Q: How does a binder cover greasy side chains that sit right beside acidic ones? That is the problem posed by this site on a ribbon-helix-helix domain-containing protein from Nostoc.

The target sequence is: MINLQTIDPLALPSVSLHKRSHLPKTACIYFAIDSQGVIQYIGRTVNLQERWLKHHRYKQLAQSKDVRIAYLSIEPDFLPEVELALIEWFNPRLNQTEVIADKKRISLYLDEALKSDLERLAKIRKRSLSNLIEVLCEEELERARNNGELKDA

The starting 90-residue minibinder is: MSKEEKFLKEFLEAKSSEEIAEVFKKYGFKREGGIFFLTSSSEKELKDLAKKLKKAYKKYKKERPKIKFKMKIRFFSKKGKYLLMLLFKN

Predicted starting complex, target first:
Amino acid sequence: MINLQTIDPLALPSVSLHKRSHLPKTACIYFAIDSQGVIQYIGRTVNLQERWLKHHRYKQLAQSKDVRIAYLSIEPDFLPEVELALIEWFNPRLNQTEVIADKKRISLYLDEALKSDLERLAKIRKRSLSNLIEVLCEEELERARNNGELKDA
Amino acid sequence: MSKEEKFLKEFLEAKSSEEIAEVFKKYGFKREGGIFFLTSSSEKELKDLAKKLKKAYKKYKKERPKIKFKMKIRFFSKKGKYLLMLLFKN
Repeated sequence: MINLQTIDPLALPSVSLHKRSHLPKTACIYFAIDSQGVIQYIGRTVNLQERWLKHHRYKQLAQSKDVRIAYLSIEPDFLPEVELALIEWFNPRLNQTEVIADKKRISLYLDEALKSDLERLAKIRKRSLSNLIEVLCEEELERARNNGELKDA
Repeated sequence: MSKEEKFLKEFLEAKSSEEIAEVFKKYGFKREGGIFFLTSSSEKELKDLAKKLKKAYKKYKKERPKIKFKMKIRFFSKKGKYLLMLLFKN
């Protein structure tokens, strides 16, 4: 049986949150990982040490024991897109509150029955209505790109 | 046989996680924390590889219907640099 995992916190270099002054000054993707190995937050930086001296999630993470900051060196030009891909893949709890800030608003008029069914499906899938709709749209765009209908970046 | 064809053949024949990791490493992927990365100056090279690897992965799973792992292939393009990233989960 083949069992490959994407992230192994013990395999990445990491430093205890309380020793964050020892973090390197590298460009990277970073992961805040709790004592149970659960990724709580993913971010990017061009200087990891500087980022964690005033990190907006520090107080929330410090309430948990044994949080570690793991890091993954990535070419700086790829940091934003790799960060987004990893956040989408892992869906860390503390990133969920930041998703809306980088998005454009659209408004929709839906038939009442359709809206009601989508709200119910969103609850079943443990997603907000906005997030459910976004995922459905992304899946359709992926299919269109795979079919060759949509070729532009 | 080309290097790419040998890589895909060896992937299809791999029988363990260690063999898969060694096949990717031999081809030139870097593994960090369970993520595999490949960079290139050729967009076409990486896009063609991604398509062929996706087909090989589908064949791999079809031949082994009890296997549960999932592989996701991500391609990134920025400023004439190209990155292929592989993500795995069960």

A: It has to bury nonpolar surface while leaving the charges either water or a partner. Initially, the binder's second and third strands lie against the target's helical face, from Asp77 to Trp89, while other parts meet the target's N-terminus. All structures and outcomes here are computed rather than measured, with each substitution judged by how a model rates the predicted interface.

Q: What does F76N do in the binder's second strand?

A: It comes out far behind the start in the prediction. Binder Phe76 rests against target Phe78, Glu81, Val82 and Ala85, whereas asparagine only grazes Asp77 and Phe78, and the pose shifts. A small polar amide probably cannot replace the ring's nonpolar cover.

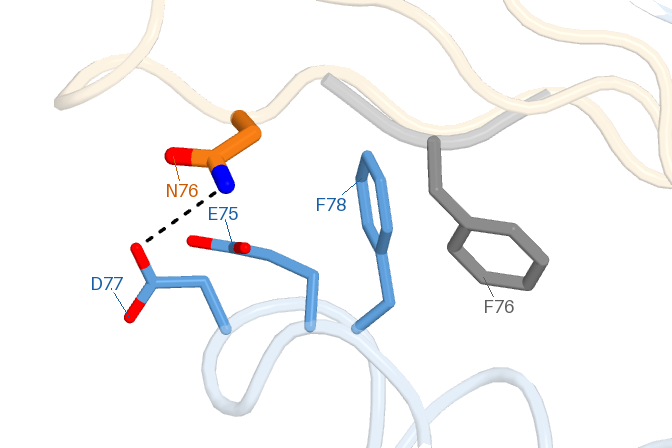
F76N near target Glu75, Asp77 and Phe78, with the old side chain gray, the new one orange and target residues blue. Dashes in these pictures mark polar contacts in a single prediction; the text counts only contacts that most of the models share.

Q: How about S77N+L87M?

A: The calculation disfavors the pair. Binder position 77 skims the target with either side chain. In the third strand, Leu87 touches target Leu86 and Trp89, but methionine keeps only Trp89, and binder Phe76 loses target Ala85. Thinner packing may be responsible, though neither substitution is isolated.

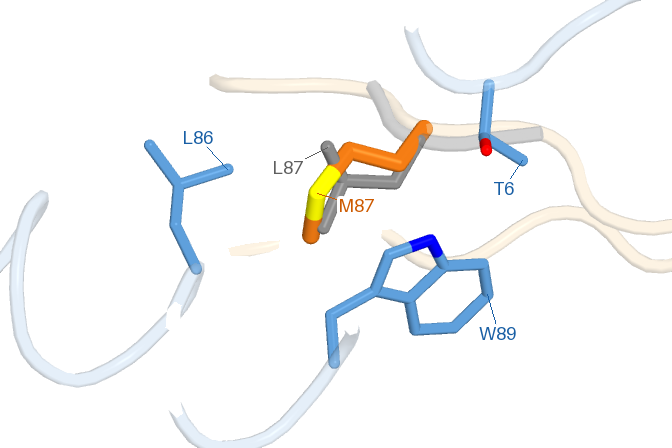
L87M beside target Thr6, Leu86 and Trp89.

Q: And K81R+L83E, both in the third strand?

A: That design is far inferior by the score. Binder Lys81 forms salt bridges with target Glu75 and Asp77, and arginine keeps neither. Glu83 still meets target Phe78, but puts a carboxylate where leucine offered hydrocarbon. Either change could be costly.

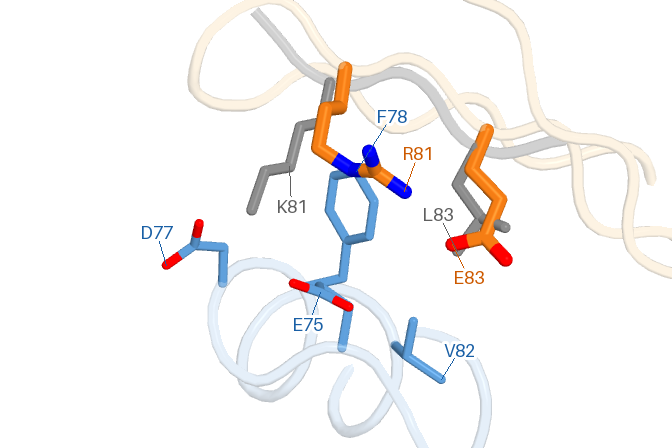
K81R+L83E with target Glu75, Asp77, Phe78 and Val82.

Q: Does K72Q matter in the second strand?

A: It comes out about level, so the start remains the current lead. Lysine and glutamine both lie against target Trp89, suggesting that this contact needs no positive charge.

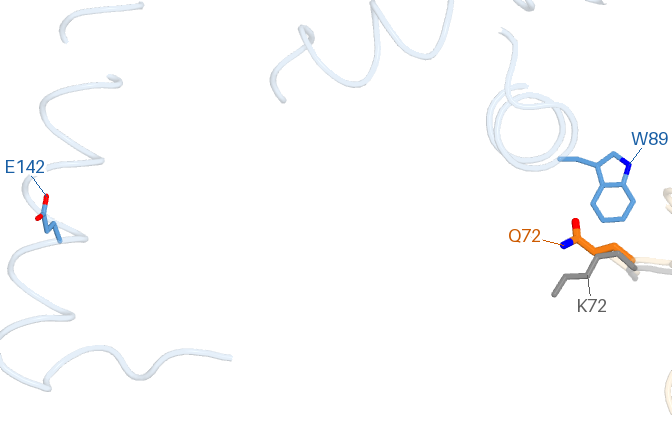
K72Q with target Trp89 and Glu142.

Q: What about K78Y, further along that strand?

A: It falls behind in the prediction. Tyrosine keeps the lysine's contacts with target Asp77 and Phe78, but neighboring binder Lys79 loses its packing and salt bridge with Asp77. The cost may therefore be indirect.

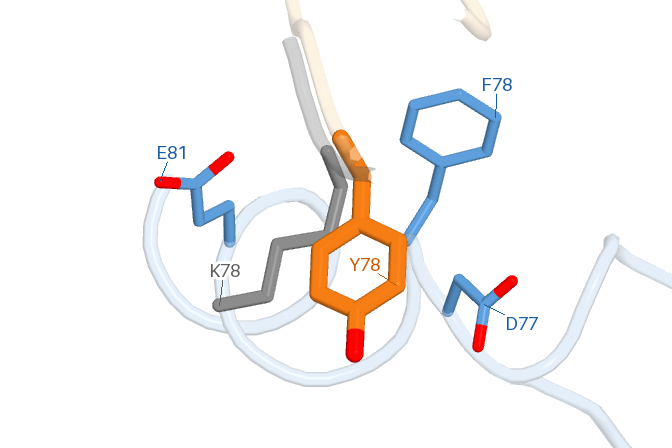
K78Y near target Asp77, Phe78 and Glu81.

Q: What happens with K81L?

A: The calculation favors it, and it becomes the current lead. Leucine gives up the salt bridges to target Glu75 and Asp77 and nestles against Glu75 and Phe78. The pose shifts, and binder Ile35, in the first strand, gains a backbone hydrogen bond with target Ile7 and contact with Pro9, while some contacts with target Ile2, Leu4 and Leu72 disappear. The benefit may owe more to this strand pairing than to leucine itself.

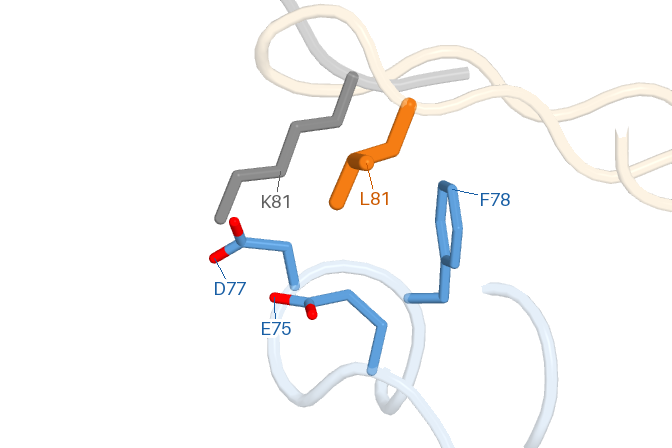
K81L beside target Glu75, Asp77 and Phe78.

Q: How does S40V+K72F fare on that background?

A: It lands far behind the current lead in the prediction. Valine loses binder Ser40's hydrogen bond to the backbone of target Met1, and binder Glu45 and Leu46 lose packing at the target's N-terminus. Phenylalanine reaches target Ala85 and Glu88 as well as Trp89. A loosened N-terminus may outweigh that added contact, or the ring may fit poorly.

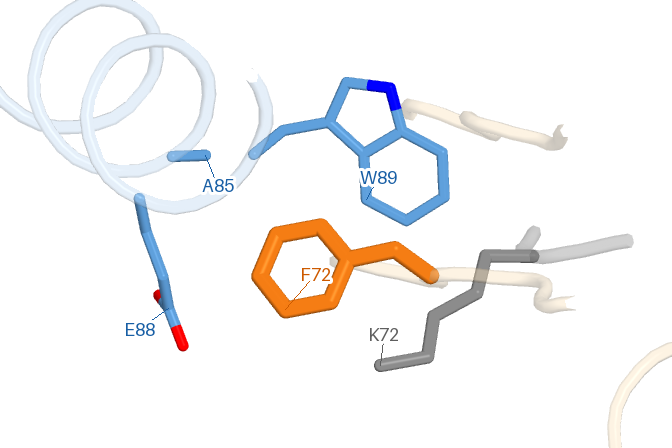
K72F against target Ala85, Glu88 and Trp89.

Q: And E5I, in the first helix?

A: The score is essentially unchanged, and the substitution is not kept. Binder Glu5 touches target Leu4, while isoleucine finds no lasting partner. Binder Glu4 picks up Leu4, perhaps compensating.

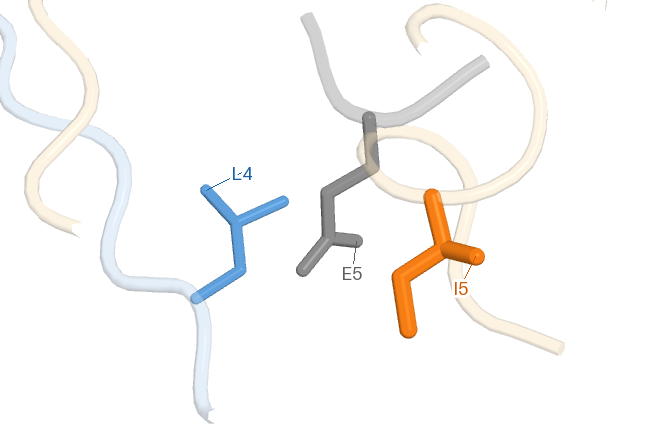
E5I near target Leu4.

Q: What does F88Q do in the third strand?

A: It roughly ties in the calculation, and the current lead stands. In this pose, either side chain merely brushes target Trp89, so the ring seems to add little to the interface.

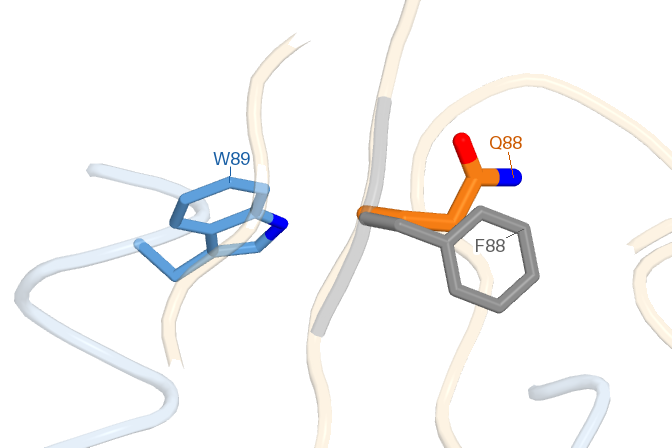
F88Q near target Trp89.

Q: And L87I next door?

A: It is strongly disfavored by the calculation. Both isomers touch target Trp89, so the contacts do not explain the result. Isoleucine branches closer to the backbone, which might fit this spot poorly.

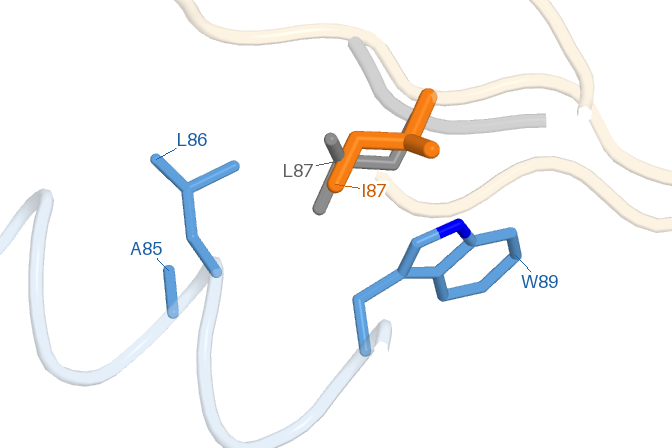
L87I with target Ala85, Leu86 and Trp89.

Q: How does F36Y+K78A compare?

A: It is inferior by the score. Binder Phe36 covers target Leu4 and Thr6, but tyrosine holds neither. Alanine still touches target Asp77 and Phe78, without the lysine's salt bridge to Glu81. The pose also shifts, breaking binder Ile35's backbone bond to target Ile7. Either substitution could contribute.

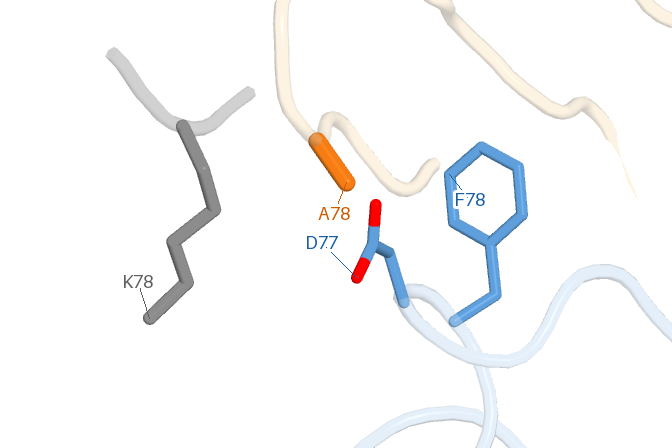
K78A beside target Asp77 and Phe78.

Q: What about two aspartates, E5D+L81D?

A: The prediction puts them far behind. Binder Asp5 loses target Leu4, and Asp81 scarcely reaches target Phe78, where leucine sat against both Phe78 and Glu75. The pose moves and the backbone bond to target Ile7 goes. Since position 5 tolerates isoleucine, the likelier cause is a negative charge near target Glu75 and Asp77.

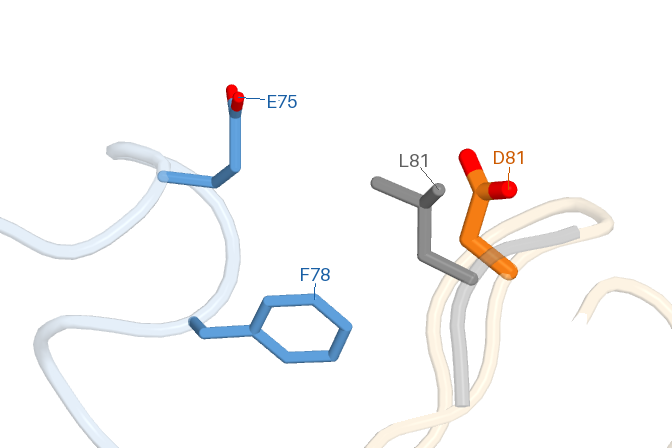
L81D near target Glu75 and Phe78.

Q: What comes of F29Y+K72M?

A: This design comes out ahead in the prediction, and both substitutions join K81L in the current lead. Binder position 29, in a loop, makes no persistent target contact either way. Methionine extends the lysine's contact with target Trp89 to Ala85 and Glu88, while binder Phe37 and Met85 gain target Val82. A flexible nonpolar chain plausibly suits this helical surface. However, phenylalanine reaches the same three residues in a disfavored design, and Tyr29 may contribute, so methionine cannot take sole credit.

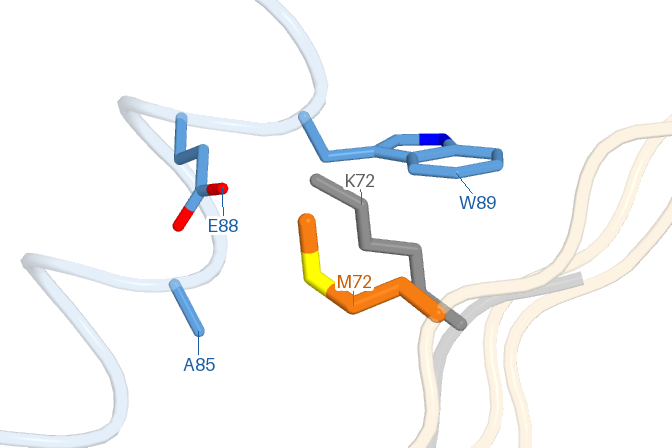
K72M against target Ala85, Glu88 and Trp89.

Q: What if L81K restores the original lysine?

A: The calculation finds little difference, so Leu81 stays. Lysine touches target Glu75 and Phe78 as leucine does and adds a salt bridge to Glu75. Leucine's earlier advantage apparently depends on the surrounding sequence and pose.

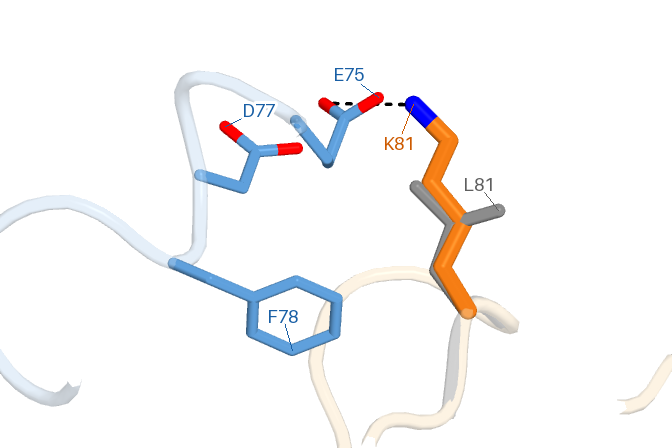
L81K beside target Glu75, Asp77 and Phe78.

Q: How does E4Q do in the first helix?

A: It trails the current lead in the prediction. Binder Glu4 meets target Leu4 and Thr6, while glutamine retains only Leu4. That loss may matter, although it is a thin explanation.

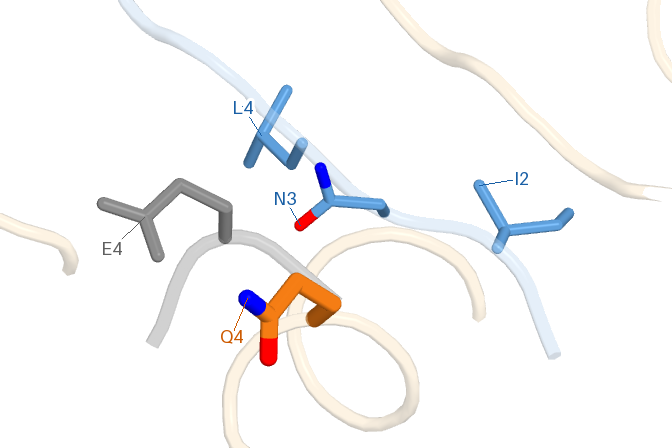
E4Q near target Ile2, Asn3 and Leu4.

Q: And T39F+F88M?

A: The pair is disfavored by the calculation. Binder position 39 keeps its backbone hydrogen bond with target Asn3, and its new ring reaches target Phe78. Binder position 88 still only skims target Trp89. Meanwhile, binder Lys70 loses Trp89 and Met72 loses target Glu88, so added contact in one place may come at the expense of another.

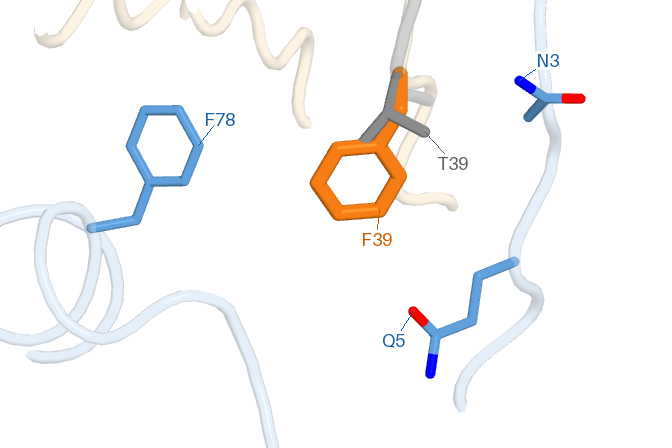
T39F with target Asn3, Gln5 and Phe78.

Q: What does I35G do in the first strand?

A: By the score, it is inferior. Glycine preserves the backbone bond to target Ile7 but loses isoleucine's packing against Ile7, Pro9 and Phe90. Pairing alone seems insufficient here, and glycine's flexibility may also loosen the strand.

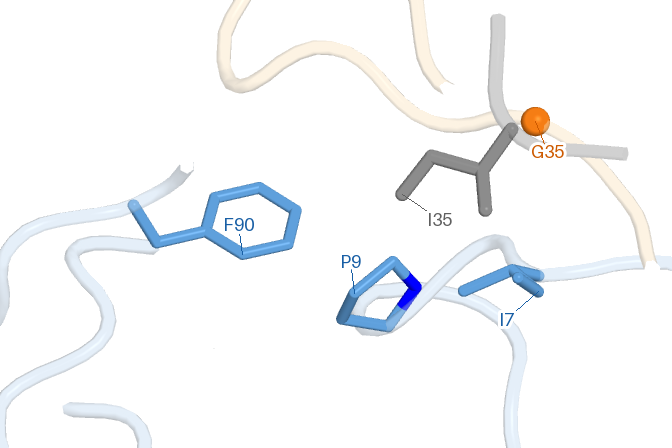
I35G with target Ile7, Pro9 and Phe90.

Q: Which design stands highest overall?

A: The one carrying F29Y+K72M+K81L, which comes out far ahead of the start and has a confidently predicted interface.

Its sequence is: MSKEEKFLKEFLEAKSSEEIAEVFKKYGYKREGGIFFLTSSSEKELKDLAKKLKKAYKKYKKERPKIKFKMMIRFFSKKGLYLLMLLFKN

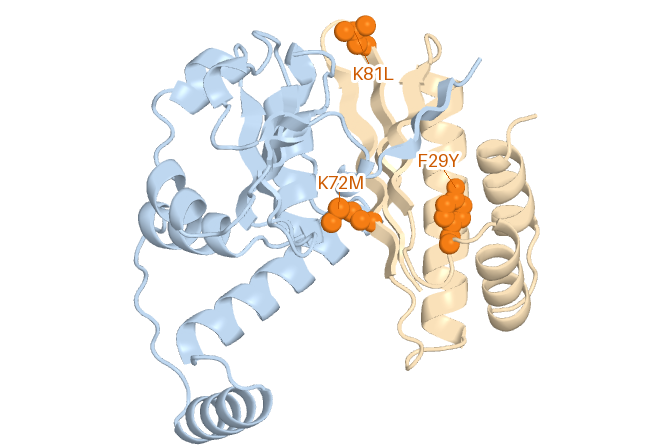
The whole final complex, with the target pale blue, the binder pale orange and the side chains of F29Y+K72M+K81L as orange spheres.

Q: So what does this target want from a binder?

A: The predictions favor holding two surfaces together. On one, binder residues 35, 37 and 39 pair their backbones with target Ile7, Gln5 and Asn3. Nonpolar Ile35, Phe36, Phe37 and Leu38 supply the packing, with Glu4 alongside and Ser40 offering a hydrogen bond to target Met1.

On the helical face, they favor nonpolar cover, with binder Phe76 and Leu83 on target Phe78, binder Met85 on target Val82, Ala85 and Leu86, and binder Met72 and Leu87 on target Trp89. At the acidic rim, binder Lys78 and Lys79 pair with target Glu81 and Asp77, while binder position 81 accepts leucine or lysine in the final setting.

The single substitutions argue against a small polar residue at binder position 76, isoleucine at 87, glycine at 35, tyrosine at 78 and glutamine at 4. Acidic side chains at 81 or 83 also look worth avoiding, though that evidence comes only from paired substitutions.